Nanobody design against a bacterial heavy-metal-associated domain-containing protein

Target sequence: MNPLHTTALQVEGMTCGSCVRHVENALRALPGVHSVDVRLRERTALVRHELPSAPAEALLAALAAEGYPASLEPGS

Starting nanobody (VHH): EVQLVESGGGLVKPGGSLRLSCAASGFTLSDYSIAWFRQAPGKEREFVSAIVYDYHPFYARSVKGRFTISRDNAKNSLYLQMNSLRAEDTAVYYCAALRDVTHYRANSDDFYWGQGTLVTVSS

Predicted starting complex, target first:
Amino acid sequence: MNPLHTTALQVEGMTCGSCVRHVENALRALPGVHSVDVRLRERTALVRHELPSAPAEALLAALAAEGYPASLEPGS
Amino acid sequence: EVQLVESGGGLVKPGGSLRLSCAASGFTLSDYSIAWFRQAPGKEREFVSAIVYDYHPFYARSVKGRFTISRDNAKNSLYLQMNSLRAEDTAVYYCAALRDVTHYRANSDDFYWGQGTLVTVSS
Repeated sequence: MNPLHTTALQVEGMTCGSCVRHVENALRALPGVHSVDVRLRERTALVRHELPSAPAEALLAALAAEGYPASLEPGS
Repeated sequence: EVQLVESGGGLVKPGGSLRLSCAASGFTLSDYSIAWFRQAPGKEREFVSAIVYDYHPFYARSVKGRFTISRDNAKNSLYLQMNSLRAEDTAVYYCAALRDVTHYRANSDDFYWGQGTLVTVSS
């Protein structure tokens, strides 16, 4: 069983509730992602995911593909 | 010395095709998350496509179904097959390899970048 990791992402372009759903859906669709908590006010997403099955790079690529460029927050 | 060198850009009519190449040297490309980005005049650099290790490829919505990313490990090269080209695809295309994930944005400083190759789609 792969260990779970929590990664915090700073997500650009989240300005409304529909943006939150798009970000949530893009991340949850990835194999190995267990949960996603999107916080519109902070423009962040907290992701619990398996390593190496769902690497941080895949989270970032999935969001970039949907038009929401993101970065890892320090300490992730 | 780490280098990425793009080639294959040019002038093409709408509906046409081009194949971009990116040759990597100084590192093994398959050890990295690798991507194509593009930048049109007056716009910010935007994501086009990526291969994340052995994960399935990712595509921006605007190119999905028209562009295909691929990697040839024997040649240490990345490719972008661009079909059904449109005027809005006109941009400088950049090959990028993600080196570290400490302070990271999808279109920012944590990539090794090539110098770019110009694609112009014009009737």

The site on this heavy-metal-associated domain centres on the helix from Glu57 to Glu66. Between these acidic ends, target Leu60 and several alanines form a nonpolar surface, flanked by Leu30 and Pro55 on one side and the Ala70–Leu72 strand on the other. The nanobody starts with all three CDRs on the helix, its framework Phe47 against target Ala64 and Ala65, and its Arg61 and Arg105 in salt bridges with target Glu66 and Glu12, respectively. Numbering is sequential along each chain and follows no antibody scheme. All structures and binding changes are computed, and none has been checked by experiment.

Step 1. Phe58Glu and Tyr104Lys put charges in place of two binder rings. Phe58 rests on target Leu30, Ala58, Ala61 and Ala62, and Tyr104 on target Leu60. The variant is predicted to bind far more loosely than the starting design, which remains the current lead. No reliable pose emerges. Burying charge against nonpolar residues is probably costly, though either substitution could be responsible.

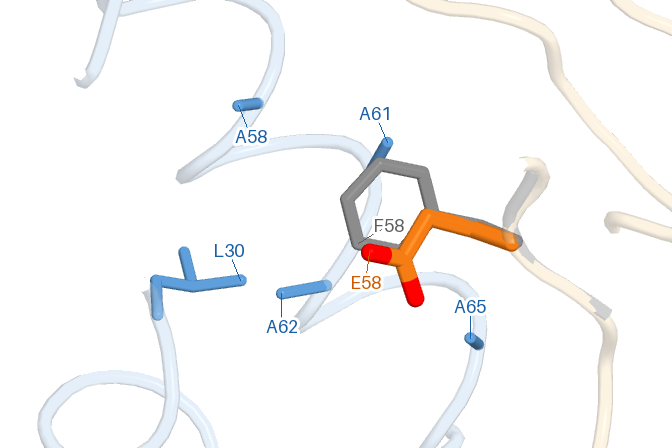
Phe58Glu overlaid on the earlier pose, with the old side chain gray, the new one orange and target Leu30, Ala58, Ala61 and Ala62 blue. Each close-up shows one of several predicted models, with close polar atoms joined by dashes; the description keeps to bonds found in a majority of the models.

Step 2. Ser33Leu and Tyr104Phe alter residues that touch target Glu57 and Leu60, respectively. Predicted binding improves, and the variant becomes the current lead. Leu33 stays on target Glu57, Phe104 covers target Leu60, Ala61 and Ala64, and binder Tyr55 gains a hydrogen bond to the target Ser53 backbone. A ring without a hydroxyl plausibly suits this nonpolar patch, but the two substitutions share the credit.

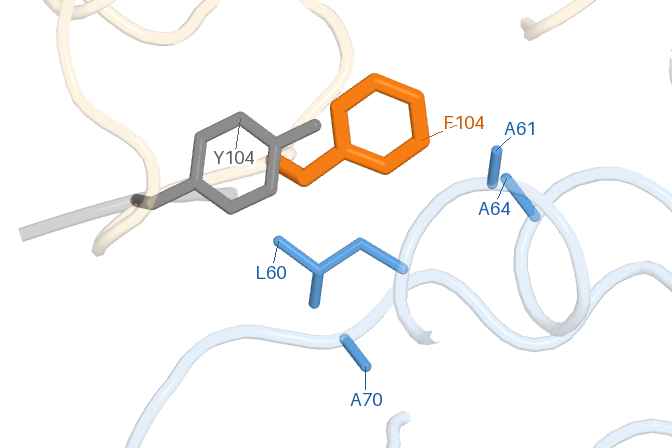
Tyr104Phe beside target Leu60, Ala61, Ala64 and Ala70, with the old binder overlaid on the new pose.

Step 3. Pro57Glu and Ala106Ile change binder residues with no lasting target contact. Given this pair, the variant is expected to roughly equal the current lead, and it is not kept. Neither new side chain engages the target. Binder Tyr55 loses its bond to target Ser53, and binder Val101 leaves target Ala56, at no evident net cost.

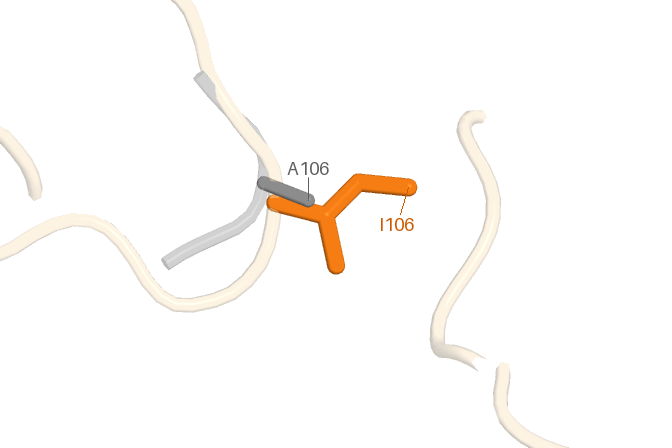
Ala106Ile, with no target residue near enough to draw.

Step 4. Tyr53Arg replaces a ring that lies against target Pro55 and Glu57 and hydrogen-bonds to the latter, while Val101Ile enlarges a residue touching target Ala56 and Glu57. Modelled recognition of the target is about equal to that of the current lead, which stays. Arg53 forms a salt bridge with target Glu57, and Ile101 additionally reaches target Leu60 and Leu72. Extra contacts do not necessarily make a better design.

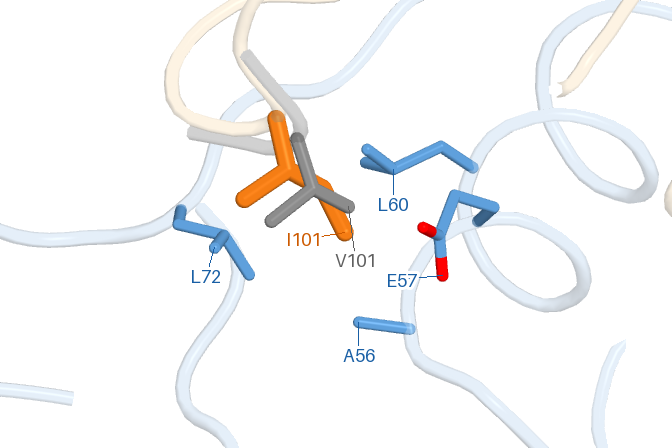
Val101Ile beside target Ala56, Glu57, Leu60 and Leu72.

Step 5. Leu33His and Phe104Ile replace the leucine on target Glu57 and the ring on target Leu60, Ala61 and Ala64. The prediction flags this variant as looser than the current lead. His33 still meets target Glu57, but Ile104 keeps only Leu60. Binder Val101 loses target Ala56 and Glu57, while binder Arg61 settles against target Glu66. Thinner coverage of the helix may explain the decline.

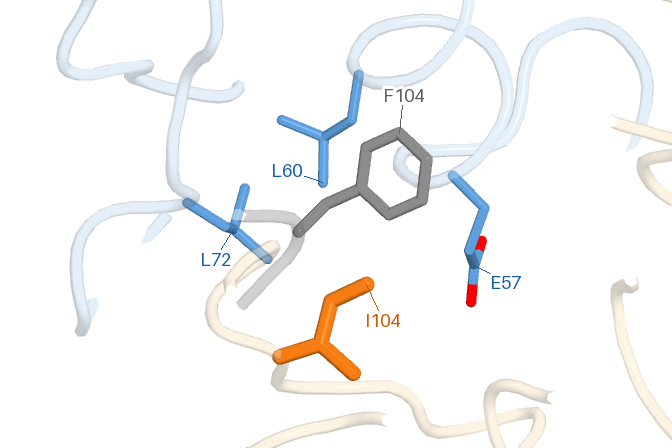
Phe104Ile near target Glu57, Leu60 and Leu72, with the old binder overlaid on the new pose.

Step 6. Tyr55Gly, Phe58Tyr and Thr102Tyr come together. Binder Tyr55 lies on target Ser53, Pro55 and Ala58 and hydrogen-bonds to the backbone of Ser53 and Ala54. Phe58 touches target Leu30, Ala61 and Ala62, and Thr102 shares a backbone hydrogen bond with target Leu72. Computed binding deteriorates sharply from the current lead, and the binder cannot be placed with confidence. Removing the Tyr55 ring and adding a hydroxyl at position 58 are both plausible causes.

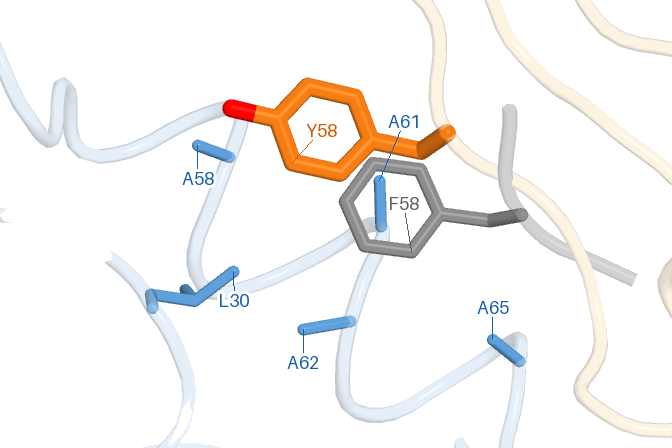
Phe58Tyr beside target Leu30, Ala58, Ala61, Ala62 and Ala65.

Step 7. Leu33Gly removes the side chain on target Glu57, and Phe104Trp enlarges the ring on target Leu60, Ala61 and Ala64. The variant is expected to fall short of the current lead. Gly33 makes no stable contact, Trp104 trades target Ala64 for Glu57, and binder Arg61 gains packing against target Glu66. The cost could lie in the gap at position 33, the bulkier ring or both.

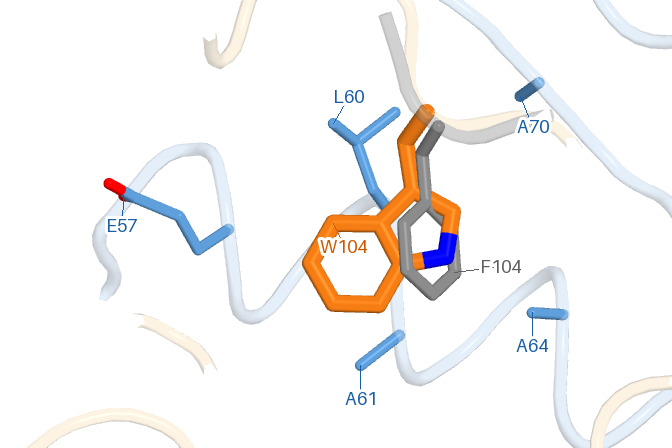
Phe104Trp beside target Glu57, Leu60, Ala61, Ala64 and Ala70.

Step 8. Tyr55Gly and Phe58His change the ring along the target's Ser53–Pro55 loop and the ring on target Leu30, Ala61 and Ala62. Predicted recognition is much poorer than in the current lead, with no dependable model of the complex. Glycine cannot supply tyrosine's packing, and histidine is probably too polar for the alanine surface.

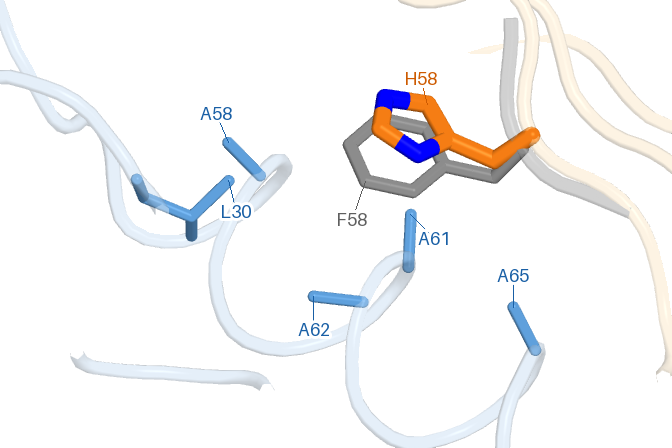
Phe58His overlaid on the earlier pose, near target Leu30, Ala58, Ala61 and Ala62.

Step 9. Phe58Asn, Val101Ile and Arg105His alter, in turn, the ring on target Leu30, Ala61 and Ala62, the contact with target Ala56 and Glu57, and the salt bridge to target Glu12. The variant is predicted to be far looser than the current lead, and its placement is uncertain. Since Val101Ile is tolerated in step 4, suspicion falls on losing the ring or the arginine.

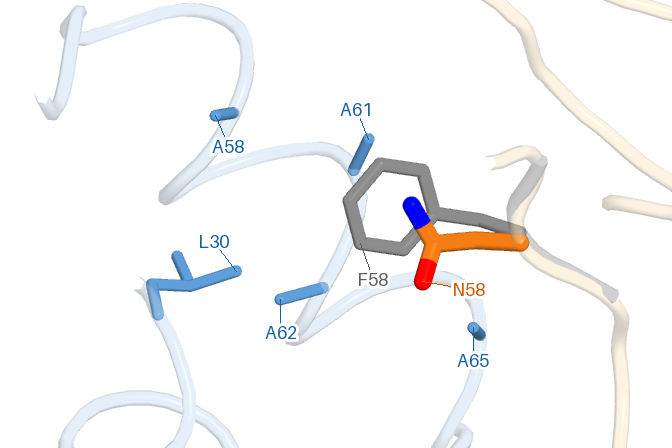
Phe58Asn overlaid on the earlier pose, near target Leu30, Ala58, Ala61 and Ala62.

Step 10. Tyr32Arg in CDR1 and Ala106Ile in CDR3 replace residues that have no consistent contact with the target. Modelled binding improves, making this the current lead. Arg32 stays off the interface, while Ile106 meets target Leu60 and forms a backbone hydrogen bond with target Ala70. These contacts may help, as may added positive charge near an acidic site. Ala106Ile makes no such contacts in step 3, so its effect seems to depend on context.

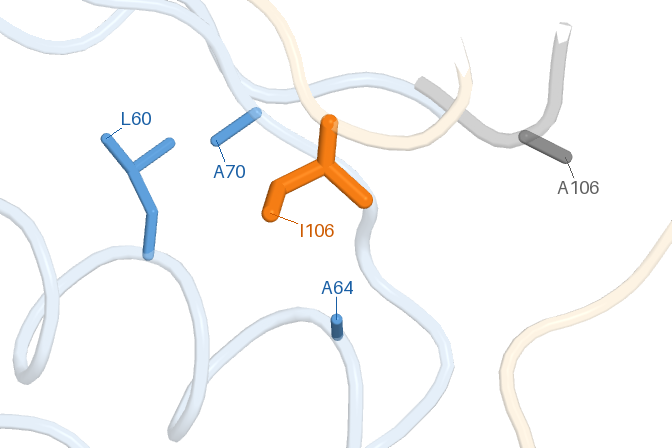
Ala106Ile beside target Leu60, Ala64 and Ala70, with the old binder overlaid on the new pose.

Step 11. Leu33Gly and Tyr59Glu change the leucine on target Glu57 and a tyrosine that only grazes target Ala65. The variant is expected to fall far short of the current lead. Gly33 loses its contact, and Glu59 still just brushes the alanine. As in step 7, losing Leu33 probably hurts, but the contacts do not explain the size of the drop.

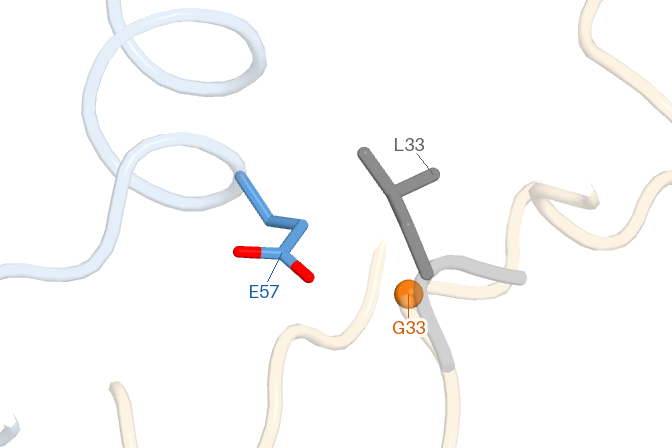
Leu33Gly beside target Glu57.

Step 12. Tyr55Arg and Tyr59Phe both lie in CDR2. Tyr55 now rests on target Leu30, Pro55 and Ala58 and bonds to the Ser53 backbone, while Tyr59 skims target Ala65. Computed recognition is far poorer than in the current lead, and no clear pose results. Tyr55Arg is the likelier cause, because it swaps a well-packed ring for a flexible, charged chain.

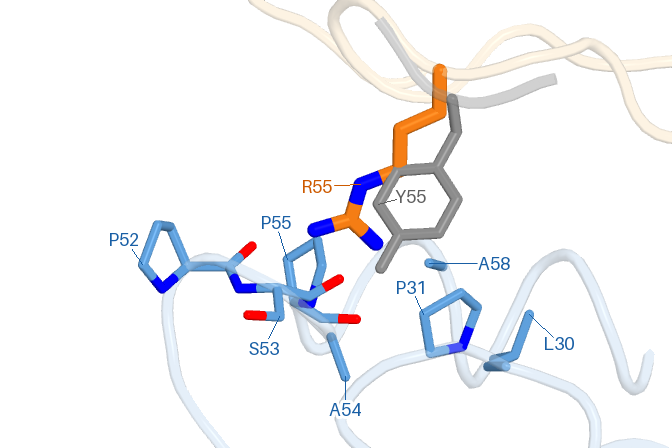
Tyr55Arg overlaid on the earlier pose, near target Leu30, Pro31, Ser53, Pro55 and Ala58.

Step 13. Phe58Glu is paired with Thr102Met. Phe58 covers target Leu30, Ala58, Ala61 and Ala62, whereas Thr102 scarcely reaches target Leu72. The prediction flags the variant as much looser than the current lead, without a trustworthy pose. Together with step 1, this suggests that the nonpolar patch does not accept a carboxylate.

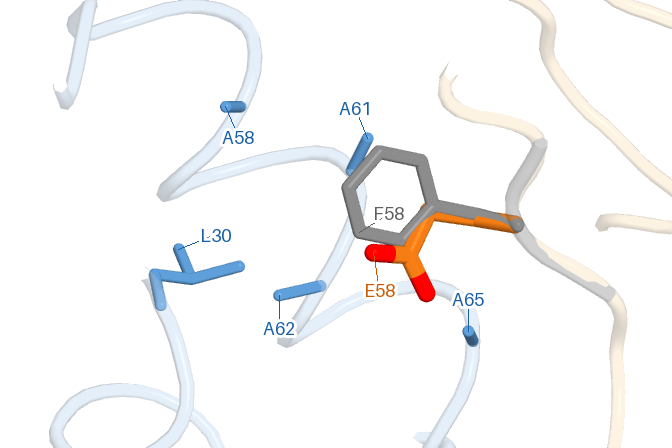
Phe58Glu overlaid on the earlier pose, near target Leu30, Ala58, Ala61 and Ala62.

Step 14. Val52Trp, Phe58Trp and His103Leu change the valine on target Glu57 and Ala58, the ring on target Leu30 and the helix alanines, and the histidine on target Pro74. Predicted binding deteriorates greatly relative to the current lead, and the new contacts cannot be assigned. Two tryptophans may overcrowd CDR2 against the helix, although His103Leu could contribute.

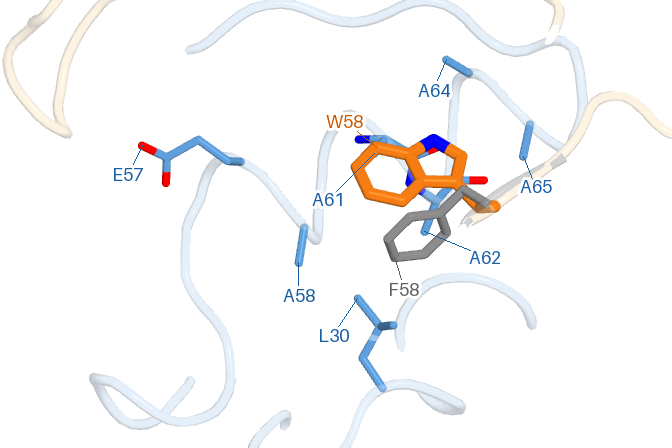
Phe58Trp overlaid on the earlier pose, near target Leu30, Glu57, Ala58, Ala61 and Ala62.

Step 15. Leu33Asp puts an acid where leucine touches target Glu57, and Tyr55Phe takes the hydroxyl from the residue that bonds to the target Ser53 backbone. The variant is expected to fall well below the current lead, and it has no convincing pose. Repulsion between carboxylates and loss of the hydrogen bond are both reasonable explanations.

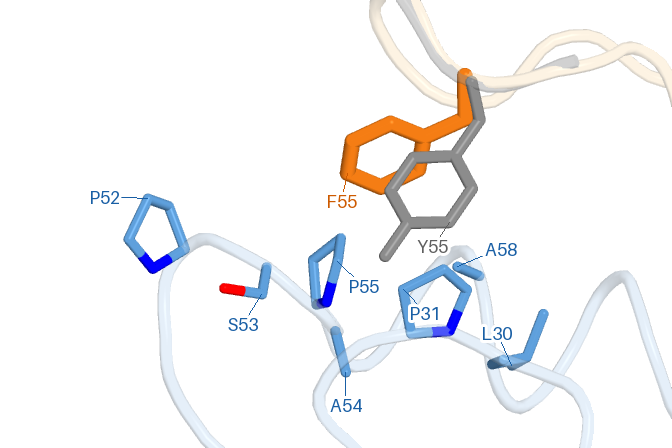
Tyr55Phe overlaid on the earlier pose, near target Leu30, Pro31, Ser53, Pro55 and Ala58.

Step 16. Tyr53Arg, His56Gly and Pro57Glu all fall in CDR2. Only Tyr53 steadily touches the target, lying on its Pro55 and Glu57 and hydrogen-bonding to the glutamate. Modelled recognition is improved, and the variant becomes the current lead. Arg53 keeps target Pro55 and forms a salt bridge with target Glu57, while binder Tyr55 gains packing on target Ala54. Binder Gly56 and Glu57 make no lasting contact but may reshape the loop. The same salt bridge brings no net gain in step 4, so it cannot take sole credit.

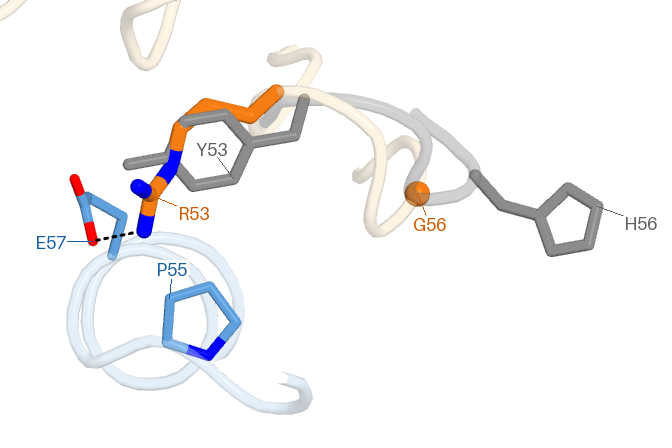
Tyr53Arg and His56Gly, with target Pro55 and Glu57.

Step 17. Leu33Ile moves the branch point of the side chain on target Glu57, and Phe58Tyr adds a hydroxyl to the ring on target Leu30, Ala58, Ala61 and Ala62. The variant is predicted to be far looser than the current lead, with no reliable placement. Step 6 shares Phe58Tyr, hinting that the patch cannot accommodate even a hydroxyl, but Leu33Ile is not excluded.

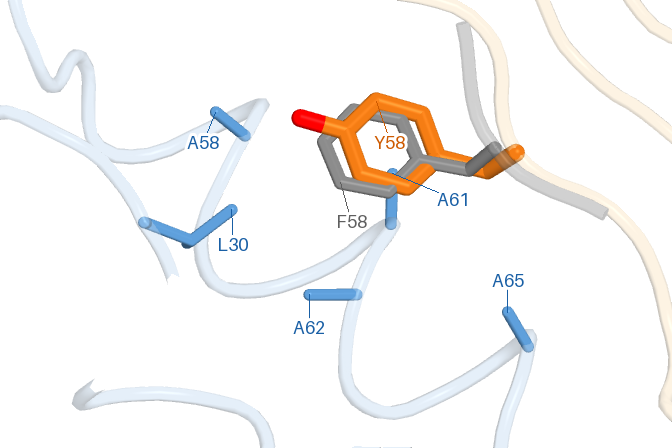
Phe58Tyr beside target Leu30, Ala58, Ala61, Ala62 and Ala65.

Step 18. Arg53Tyr reverts the residue salt-bridged to target Glu57. Phe104Leu replaces the ring on target Leu60, Ala61 and Ala64, at a position whose backbone bonds to target Ala70. Computed binding remains comparable, and the current lead stays. Tyr53 regains its hydrogen bond to target Glu57. Leu104 lies against target Glu57, Leu60 and Leu72, and its backbone bond moves to Leu72, which may offset the lost alanine contacts.

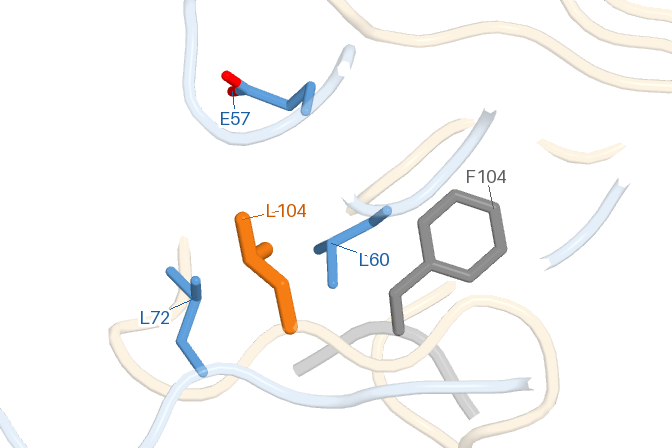
Phe104Leu near target Glu57, Leu60 and Leu72, with the old binder overlaid on the new pose.

The best design overall comes from step 16 and is predicted to bind far better than the start. It carries Tyr32Arg, Ser33Leu, Tyr53Arg, His56Gly, Pro57Glu, Tyr104Phe and Ala106Ile.

Final sequence: EVQLVESGGGLVKPGGSLRLSCAASGFTLSDRLIAWFRQAPGKEREFVSAIVRDYGEFYARSVKGRFTISRDNAKNSLYLQMNSLRAEDTAVYYCAALRDVTHFRINSDDFYWGQGTLVTVSS

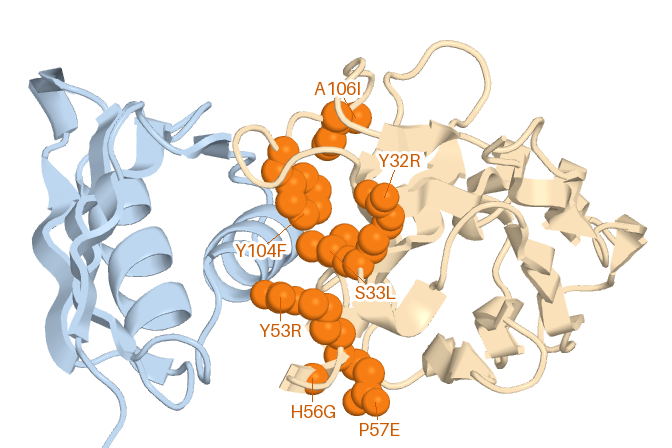
The final complex, with the target pale blue, the binder pale orange and side chains that differ from the start as orange spheres.

The predictions favor a binder that covers the target helix with nonpolar side chains: Phe58 on Leu30 and the neighbouring alanines, Phe47 on Ala64 and Ala65, and Phe104, or possibly leucine, on Leu60. Around these, they favor Tyr55 bonding to the target's loop backbone, Leu33 and Val52 against target Glu57, arginine or tyrosine at 53 pairing with that glutamate, and Arg61 pairing with target Glu66. CDR3 accepts valine or isoleucine at 101 and holds target Leu72 and Ala70 through the backbone of residues 102 and 104. The earlier contacts of binder Arg105 and Ile106 do not persist in the final model.

The predictions disfavor replacing Phe58 or Tyr55, even with close relatives, since every such variant fares far worse. Variants with glycine, histidine, aspartate or isoleucine at 33, or isoleucine or tryptophan at 104, also lose ground. Each of these preferences is inferred from substitutions made in combination.